Mutating an antibody Fv against the FGD2 PH domain

The target is the PH domain of mouse FYVE, RhoGEF and PH domain-containing protein 2.

Target sequence: TLLREGPVLKISFRRSDPMERYLVLFNNMLLYCVPRVLQVGAQFQVRTRIDVAGMKVRELTDAEFPHSFLVSGKQRTLELQARSRDEMVSWMQACQAAID

Starting Fv, with VH and VL each numbered sequentially: VH: QVQLQESGPGLVKPSETLSLTCSVSGAEIWLFFPIWIRQPAGKGLEWIGRFHVGRKPEYNPSLRSRVTMSVDTSKNQFSLKLTSVTAADTAVYYCARNFSFDEDTSVIAYWGQGTLVTVSS VL: DIQMTQSPATLSASVGDRVSITCRASQSISSYLAWYQQKPGKAPKLLIYKASSLLSGVPSRFSGSGSGSEFTLTISSLQPDDFAIYYCQQNYSLPLTFGQGTKVEIK

Structure prediction before any mutation:
Amino acid sequence: TLLREGPVLKISFRRSDPMERYLVLFNNMLLYCVPRVLQVGAQFQVRTRIDVAGMKVRELTDAEFPHSFLVSGKQRTLELQARSRDEMVSWMQACQAAID
Amino acid sequence: QVQLQESGPGLVKPSETLSLTCSVSGAEIWLFFPIWIRQPAGKGLEWIGRFHVGRKPEYNPSLRSRVTMSVDTSKNQFSLKLTSVTAADTAVYYCARNFSFDEDTSVIAYWGQGTLVTVSS
Amino acid sequence: DIQMTQSPATLSASVGDRVSITCRASQSISSYLAWYQQKPGKAPKLLIYKASSLLSGVPSRFSGSGSGSEFTLTISSLQPDDFAIYYCQQNYSLPLTFGQGTKVEIK
């Protein structure tokens, strides 16, 4: 069941560059997607699938960038930034609901 | 389709402030770095700086004391101000944005068409 | 600041020629190097990123190689559309810097 989807920023570890990414959250997994091409229409390719089983989510209050949150799972840990605090809270709530 | 378009006065008097705006369509500005680059006639390219909403701007040290970049997310626009201009600031000014195809890099991928700004009495 | 030096400054060639442009960085930049093409009156166009990755839609006659501090852009068979100025750009550290350009012109 699709619970939420939308763009987020991934923070690059080397230079802290924001990188456009797309998340798709289902009741059992979170898909982390990257853009494929510059051309017409955003096309996204799944880069990582994180199982909701064992997934954790928390706000990064001391992060260098605002509206940052962490999604940790068995496959990967992602440091992400949302458009706004409201969007961050909404993502975190959706992730927590899928976990519960 | 992502498009960037520069606008602003083509002529600026010495010692005044150069002011440019980049209008963005086809992409939401919070998802990328707004970037300004300039090119004097018949010369190479100079990166002026980049900005992201909610982050400290990063400017070329050679211009940092005179440069301010800003973003208006409601209009999906970003702007450049360069103060105390001289003839050396005459150039084509490009706005641009980054794009990332991998996990560790982003590149300057989309460019506006450029706008000539001449500094002259 | 990382200095980027291109050679040659001007390259005269005929359609069909194989041409190469060299870009040298003043320190190692790993593979964080992009190549751009610029035609008169136009903005630069990205050709290659991360030293050797060809952007979708760029003709396969373009290729990039190198790592560390020395990089090469090669056009395997020059076409009329390829007469332009080419710039390398390091994407390793701020400020981002460009080479001074190489003009590829008709012999």

Every structure and outcome here comes from computation, and none from a binding experiment.

Round 1 makes VH S100P in CDR-H3. The serine rests against target M19 and hydrogen-bonds to R21. Would the Fv be expected to bind better or worse?

Prediction: Better, and this design becomes the parent. Proline gives up the hydrogen bond but packs against target M19, E20 and P35, while VH S106 loses its bond to target D17. The broader packing probably outweighs both losses.

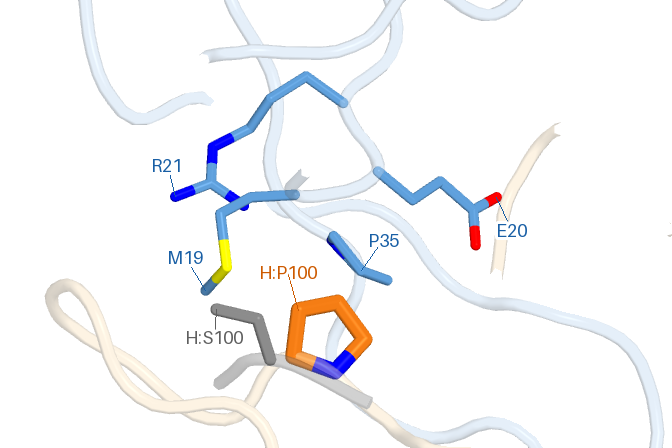
VH S100P with target M19, E20, R21 and P35, showing the old side chain in gray, the new in orange and the target in blue. Here and below, any dashes link polar atoms that lie close in one sampled model; the discussion ignores those that don't recur across predictions.

Round 2 makes VH E28M in CDR-H1, where glutamate forms a salt bridge with target R83. Does this enhance predicted binding?

Prediction: No, it is essentially unaltered, and the parent stays. Methionine only grazes target P7 and R83, so the bridge seems dispensable.

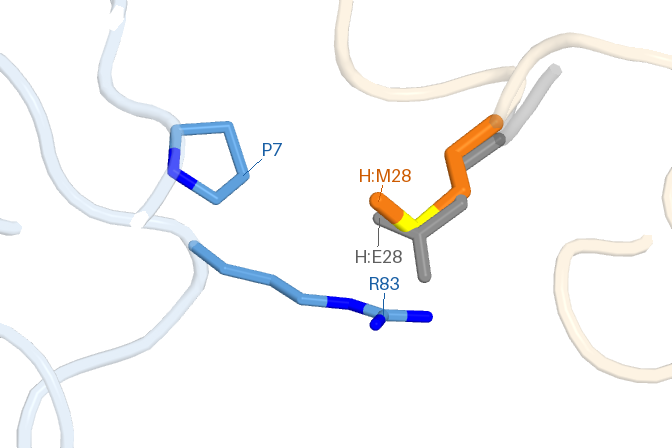
VH E28M with target P7 and R83.

Round 3 makes VL Y32D in CDR-L1, where tyrosine lies against target R14. Is modelled binding diminished?

Prediction: No, it is about the same, and the parent stays. Aspartate forms a salt bridge with target R14, but VL N91 and Y92 lose their backbone hydrogen bonds to that arginine, perhaps cancelling the gain.

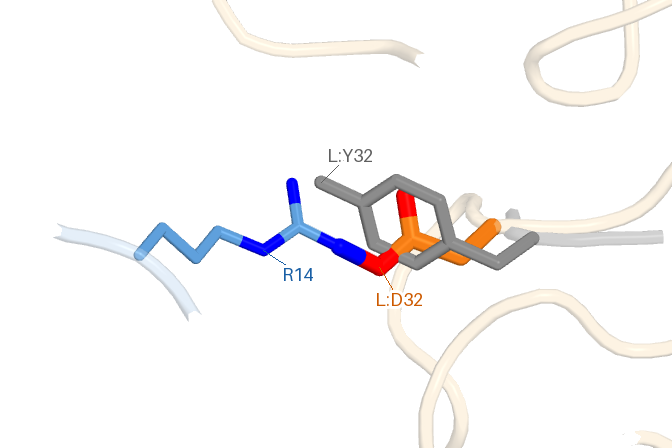
VL Y32D with target R14.

Round 4 combines VH P34A and E103D with VL N91D and Y92M. VH P34 has no steady target contact, and VH E103 brushes target M19, R21 and R47. In CDR-L3, both VL residues make backbone hydrogen bonds to target R14, and N91 also bonds to target R15. Does computed binding rise?

Prediction: Yes, it rises, and all four mutations enter the parent. VH D103 forms salt bridges with target R21, R47 and R76, and VL D91 with target R14 and R15. VL M92 makes a backbone bond to target R15, while VH A34 stays out of contact. Pairing acids with these arginines plausibly helps, though no mutation can be credited alone.

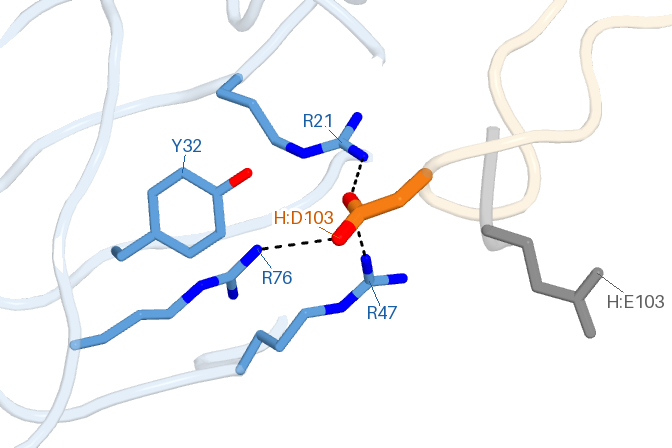
VH E103D with target R21, Y32, R47 and R76.

Round 5 makes VL Y32E. The tyrosine now hydrogen-bonds to target R14 as well as leaning on it. Would predicted binding be better or worse?

Prediction: Neither, it should be similar, so tyrosine stays. Glutamate forms a salt bridge with target R14, which may add little because VL D91 already pairs with that charge.

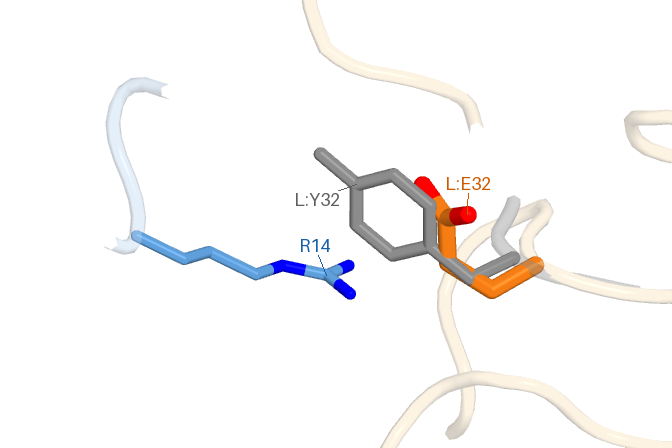
VL Y32E with target R14.

Round 6 makes VH R55D in CDR-H2. The arginine lies along target P18 and F65 and hydrogen-bonds to Q81. Does the mutation enhance modelled binding?

Prediction: No, it reduces it greatly and is dropped. The complex cannot be placed reliably, so the new contacts are unknown. A short acid may be unable to cover the surface that the long, basic arginine reaches.

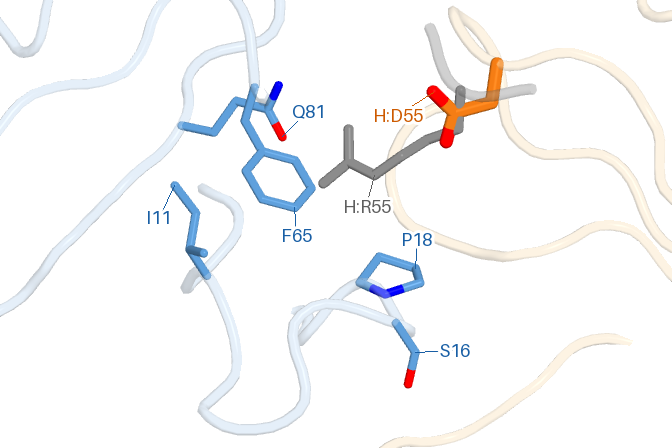
VH R55D with target I11, S16, P18, F65 and Q81.

Round 7 combines VH R55Q, D102N and T105R with VL Y32H. VH R55 contacts target P18, F65 and Q81, and VL Y32 contacts target R14. VH D102 skims target M19, R21 and R47, and VH T105 skims target M19. Is predicted binding diminished?

Prediction: Yes, sharply, and the parent stays. The Fv shifts on the target. VH Q55 keeps only target P18, VH N102 meets target R47, and VL H32 has no steady contact. VH R105 sits near the likewise positive target R15. Repulsion and the lost VH R55 contacts are both suspects, but their effects cannot be separated.

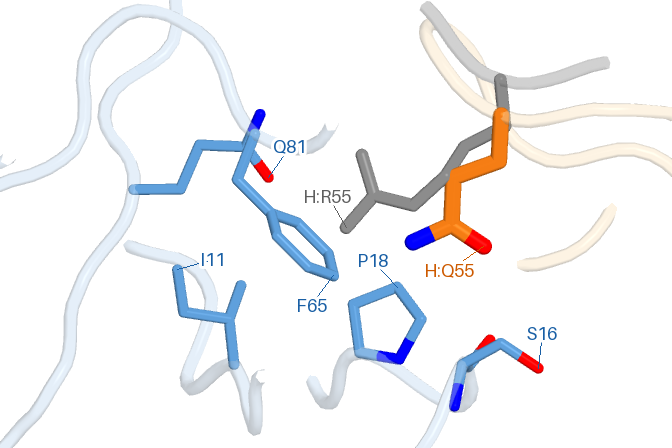
VH R55Q with target I11, S16, P18, F65 and Q81.

Round 8 makes VL Y32R, again replacing the tyrosine that lies against target R14. Does computed binding rise?

Prediction: No, it stays flat, and tyrosine is retained. Arginine settles against target R15 despite their like charges. Since two acids and a base all fare similarly, this position appears tolerant.

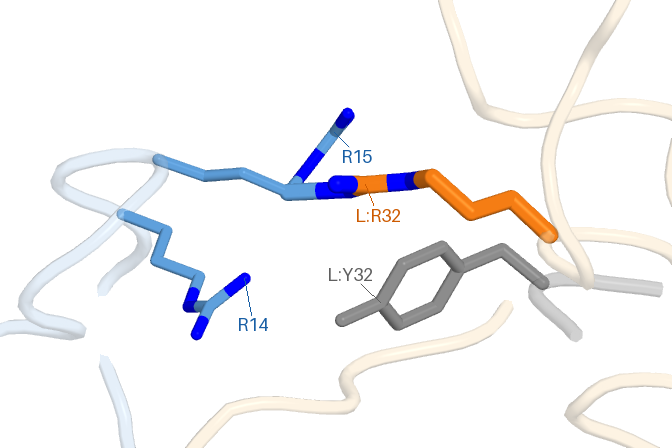
VL Y32R with target R14 and R15.

Round 9 makes VH H52F in CDR-H2, where histidine sits against target L9 and P18. Would the Fv be expected to bind better or worse?

Prediction: Neither, it should be similar, and the parent stays. Phenylalanine touches the same two residues, suggesting that either ring fills this space.

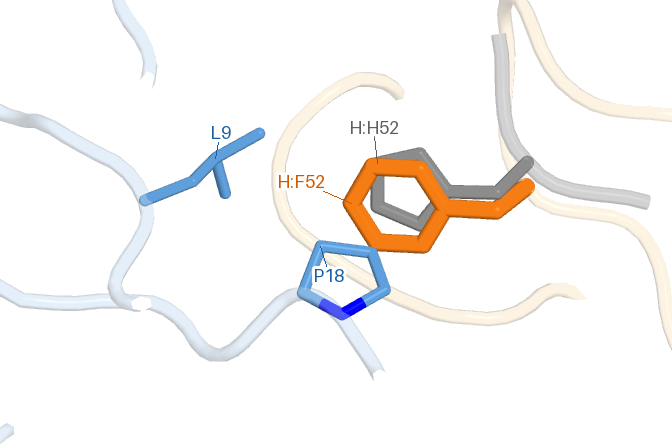
VH H52F with target L9 and P18.

Round 10 makes VL S93V in CDR-L3, where serine scarcely reaches target R15. Does this enhance predicted binding?

Prediction: No, it is about level, and serine stays. Valine makes the same glancing contact, probably too slight to matter.

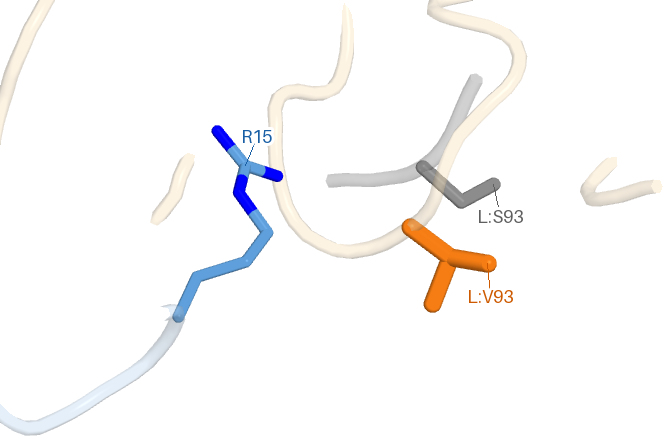
VL S93V with target R15.

Round 11 makes VH D102S in CDR-H3, where aspartate lightly touches target M19, R21 and R47. Is modelled binding diminished?

Prediction: No, it is much the same, and the parent stays. Serine brushes target M19 and R21. An acid that is merely near arginines, without forming salt bridges, apparently contributes little.

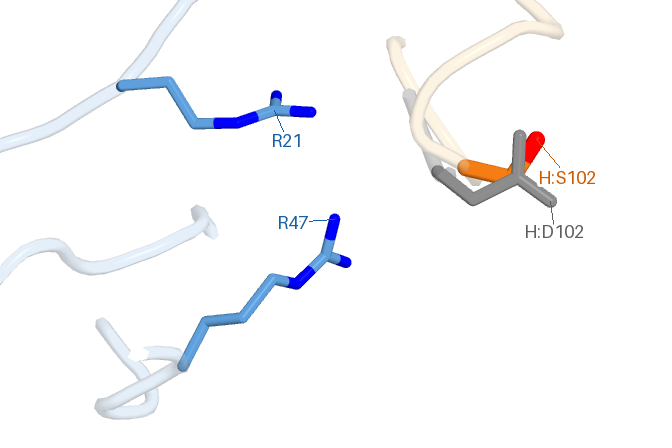
VH D102S with target R21 and R47.

Round 12 combines VH L31M, R55K and D104Y with VL D91G. VH L31 contacts target P7 and E20, VH R55 contacts target P18, F65 and Q81, and VH D104 contacts target R14. VL D91 forms salt bridges with target R14 and R15. Does computed binding rise?

Prediction: No, it falls steeply, and the set is dropped. The modelled arrangement is too uncertain to reveal new contacts. Glycine cannot make salt bridges, and lysine keeps arginine's charge without its flat tip, but any of the four mutations could be responsible.

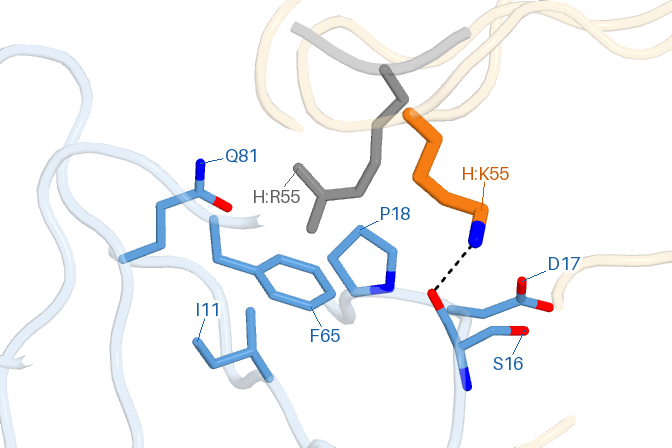
VH R55K with target I11, S16, D17, P18, F65 and Q81.

Round 13 makes VH F101I in CDR-H3, where phenylalanine presses against target V37. Would predicted binding be better or worse?

Prediction: Better, and the mutation joins the parent. Isoleucine still contacts target V37. Elsewhere, VH W30 and L31 gain packing with target V8 and L9 respectively, and VH N98 bonds to the backbone of target P18. VH H52 releases target L9, and VH R55 releases target P18 and Q81. The smaller hydrophobic side chain may let the loops seat more favorably.

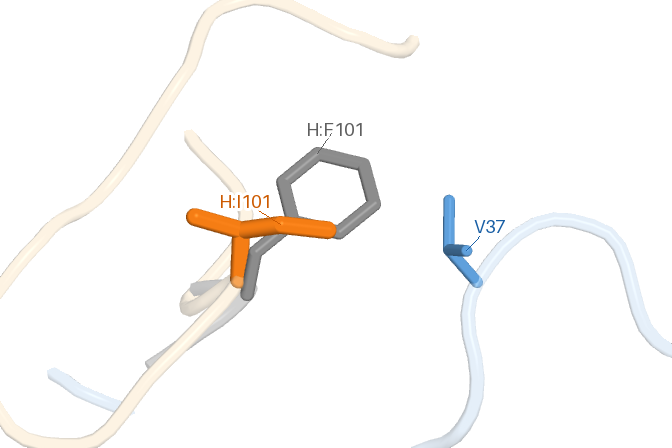
VH F101I with target V37.

Round 14 makes VH P100S, restoring the starting residue where proline touches target M19, E20 and P35. Does this enhance modelled binding?

Prediction: No, it reduces it, so proline stays. Serine keeps only target M19. This agrees with round 1 and suggests that proline's packing, and perhaps its rigidity, suits this site.

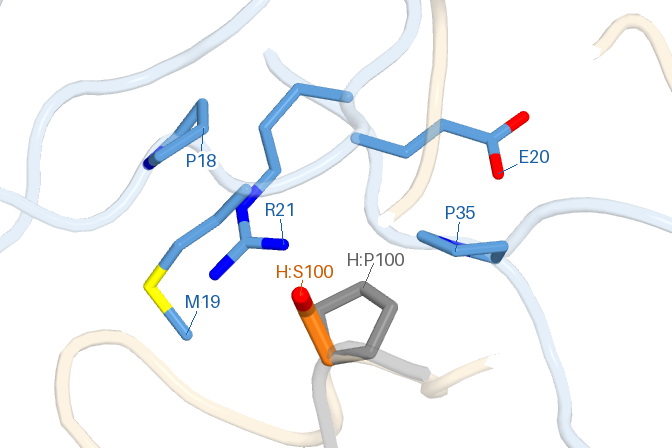
VH P100S with target P18, M19, E20, R21 and P35.

Round 15 makes VH D103N in CDR-H3. The aspartate now has a salt bridge with target R47 and backbone hydrogen bonds to target K10 and R21. Is predicted binding diminished?

Prediction: Yes, it is diminished, and aspartate stays. Asparagine preserves the backbone bonds but offers target R47 only a hydrogen bond. The two side chains are nearly the same shape, so the lost charge is the likely cause.

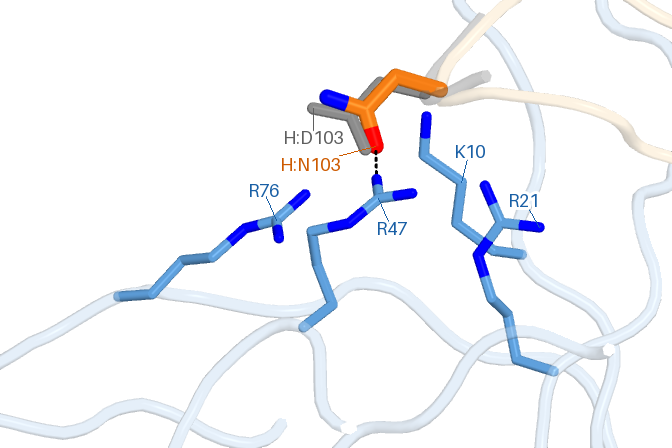
VH D103N with target K10, R21, R47 and R76.

The best design carries VH P34A, S100P, F101I and E103D with VL N91D and Y92M. It is predicted to bind far better than the starting Fv, through a confidently modelled interface.

Final sequence: VH: QVQLQESGPGLVKPSETLSLTCSVSGAEIWLFFAIWIRQPAGKGLEWIGRFHVGRKPEYNPSLRSRVTMSVDTSKNQFSLKLTSVTAADTAVYYCARNFPIDDDTSVIAYWGQGTLVTVSS VL: DIQMTQSPATLSASVGDRVSITCRASQSISSYLAWYQQKPGKAPKLLIYKASSLLSGVPSRFSGSGSGSEFTLTISSLQPDDFAIYYCQQDMSLPLTFGQGTKVEIK

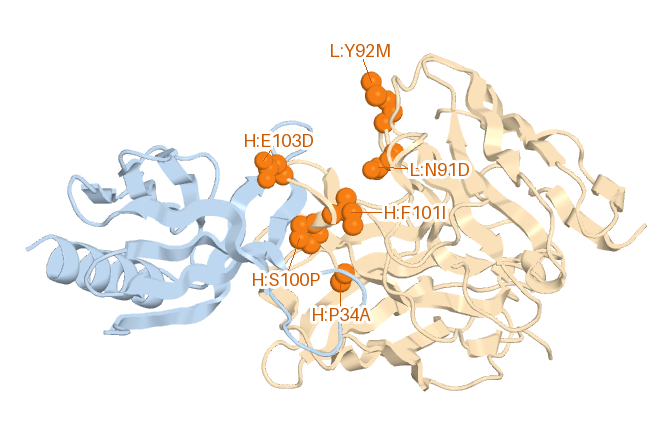
The final complex, with the target in pale blue, the Fv in pale orange and side chains that differ from the start as orange spheres.

The predictions favor acids that pair directly with this target's basic residues: VH D103 with target R47, VL D91 with target R14 and R15, and VH D104 with target K10. Of these, only VH D103 is tested alone. They also favor compact nonpolar residues in CDR-H3, with VH P100 against target M19, E20 and P35, and VH I101 against target V37.

Around these, the model places hydrophobic VH W30 and L31 over target P7 and L9, and VH F99 over target P35 to V37, while VH R50 and R97 pair with target D17 and E20 respectively. VH positions 28, 52 and 102 and VL positions 32 and 93 tolerate the single mutations tried, without gain.

The predictions argue against serine at VH 100, neutralizing VH D103 and making VH 55 acidic. Arginine is the safest choice at VH 55, since every design lacking it fares far worse, although glutamine and lysine appear only alongside other mutations.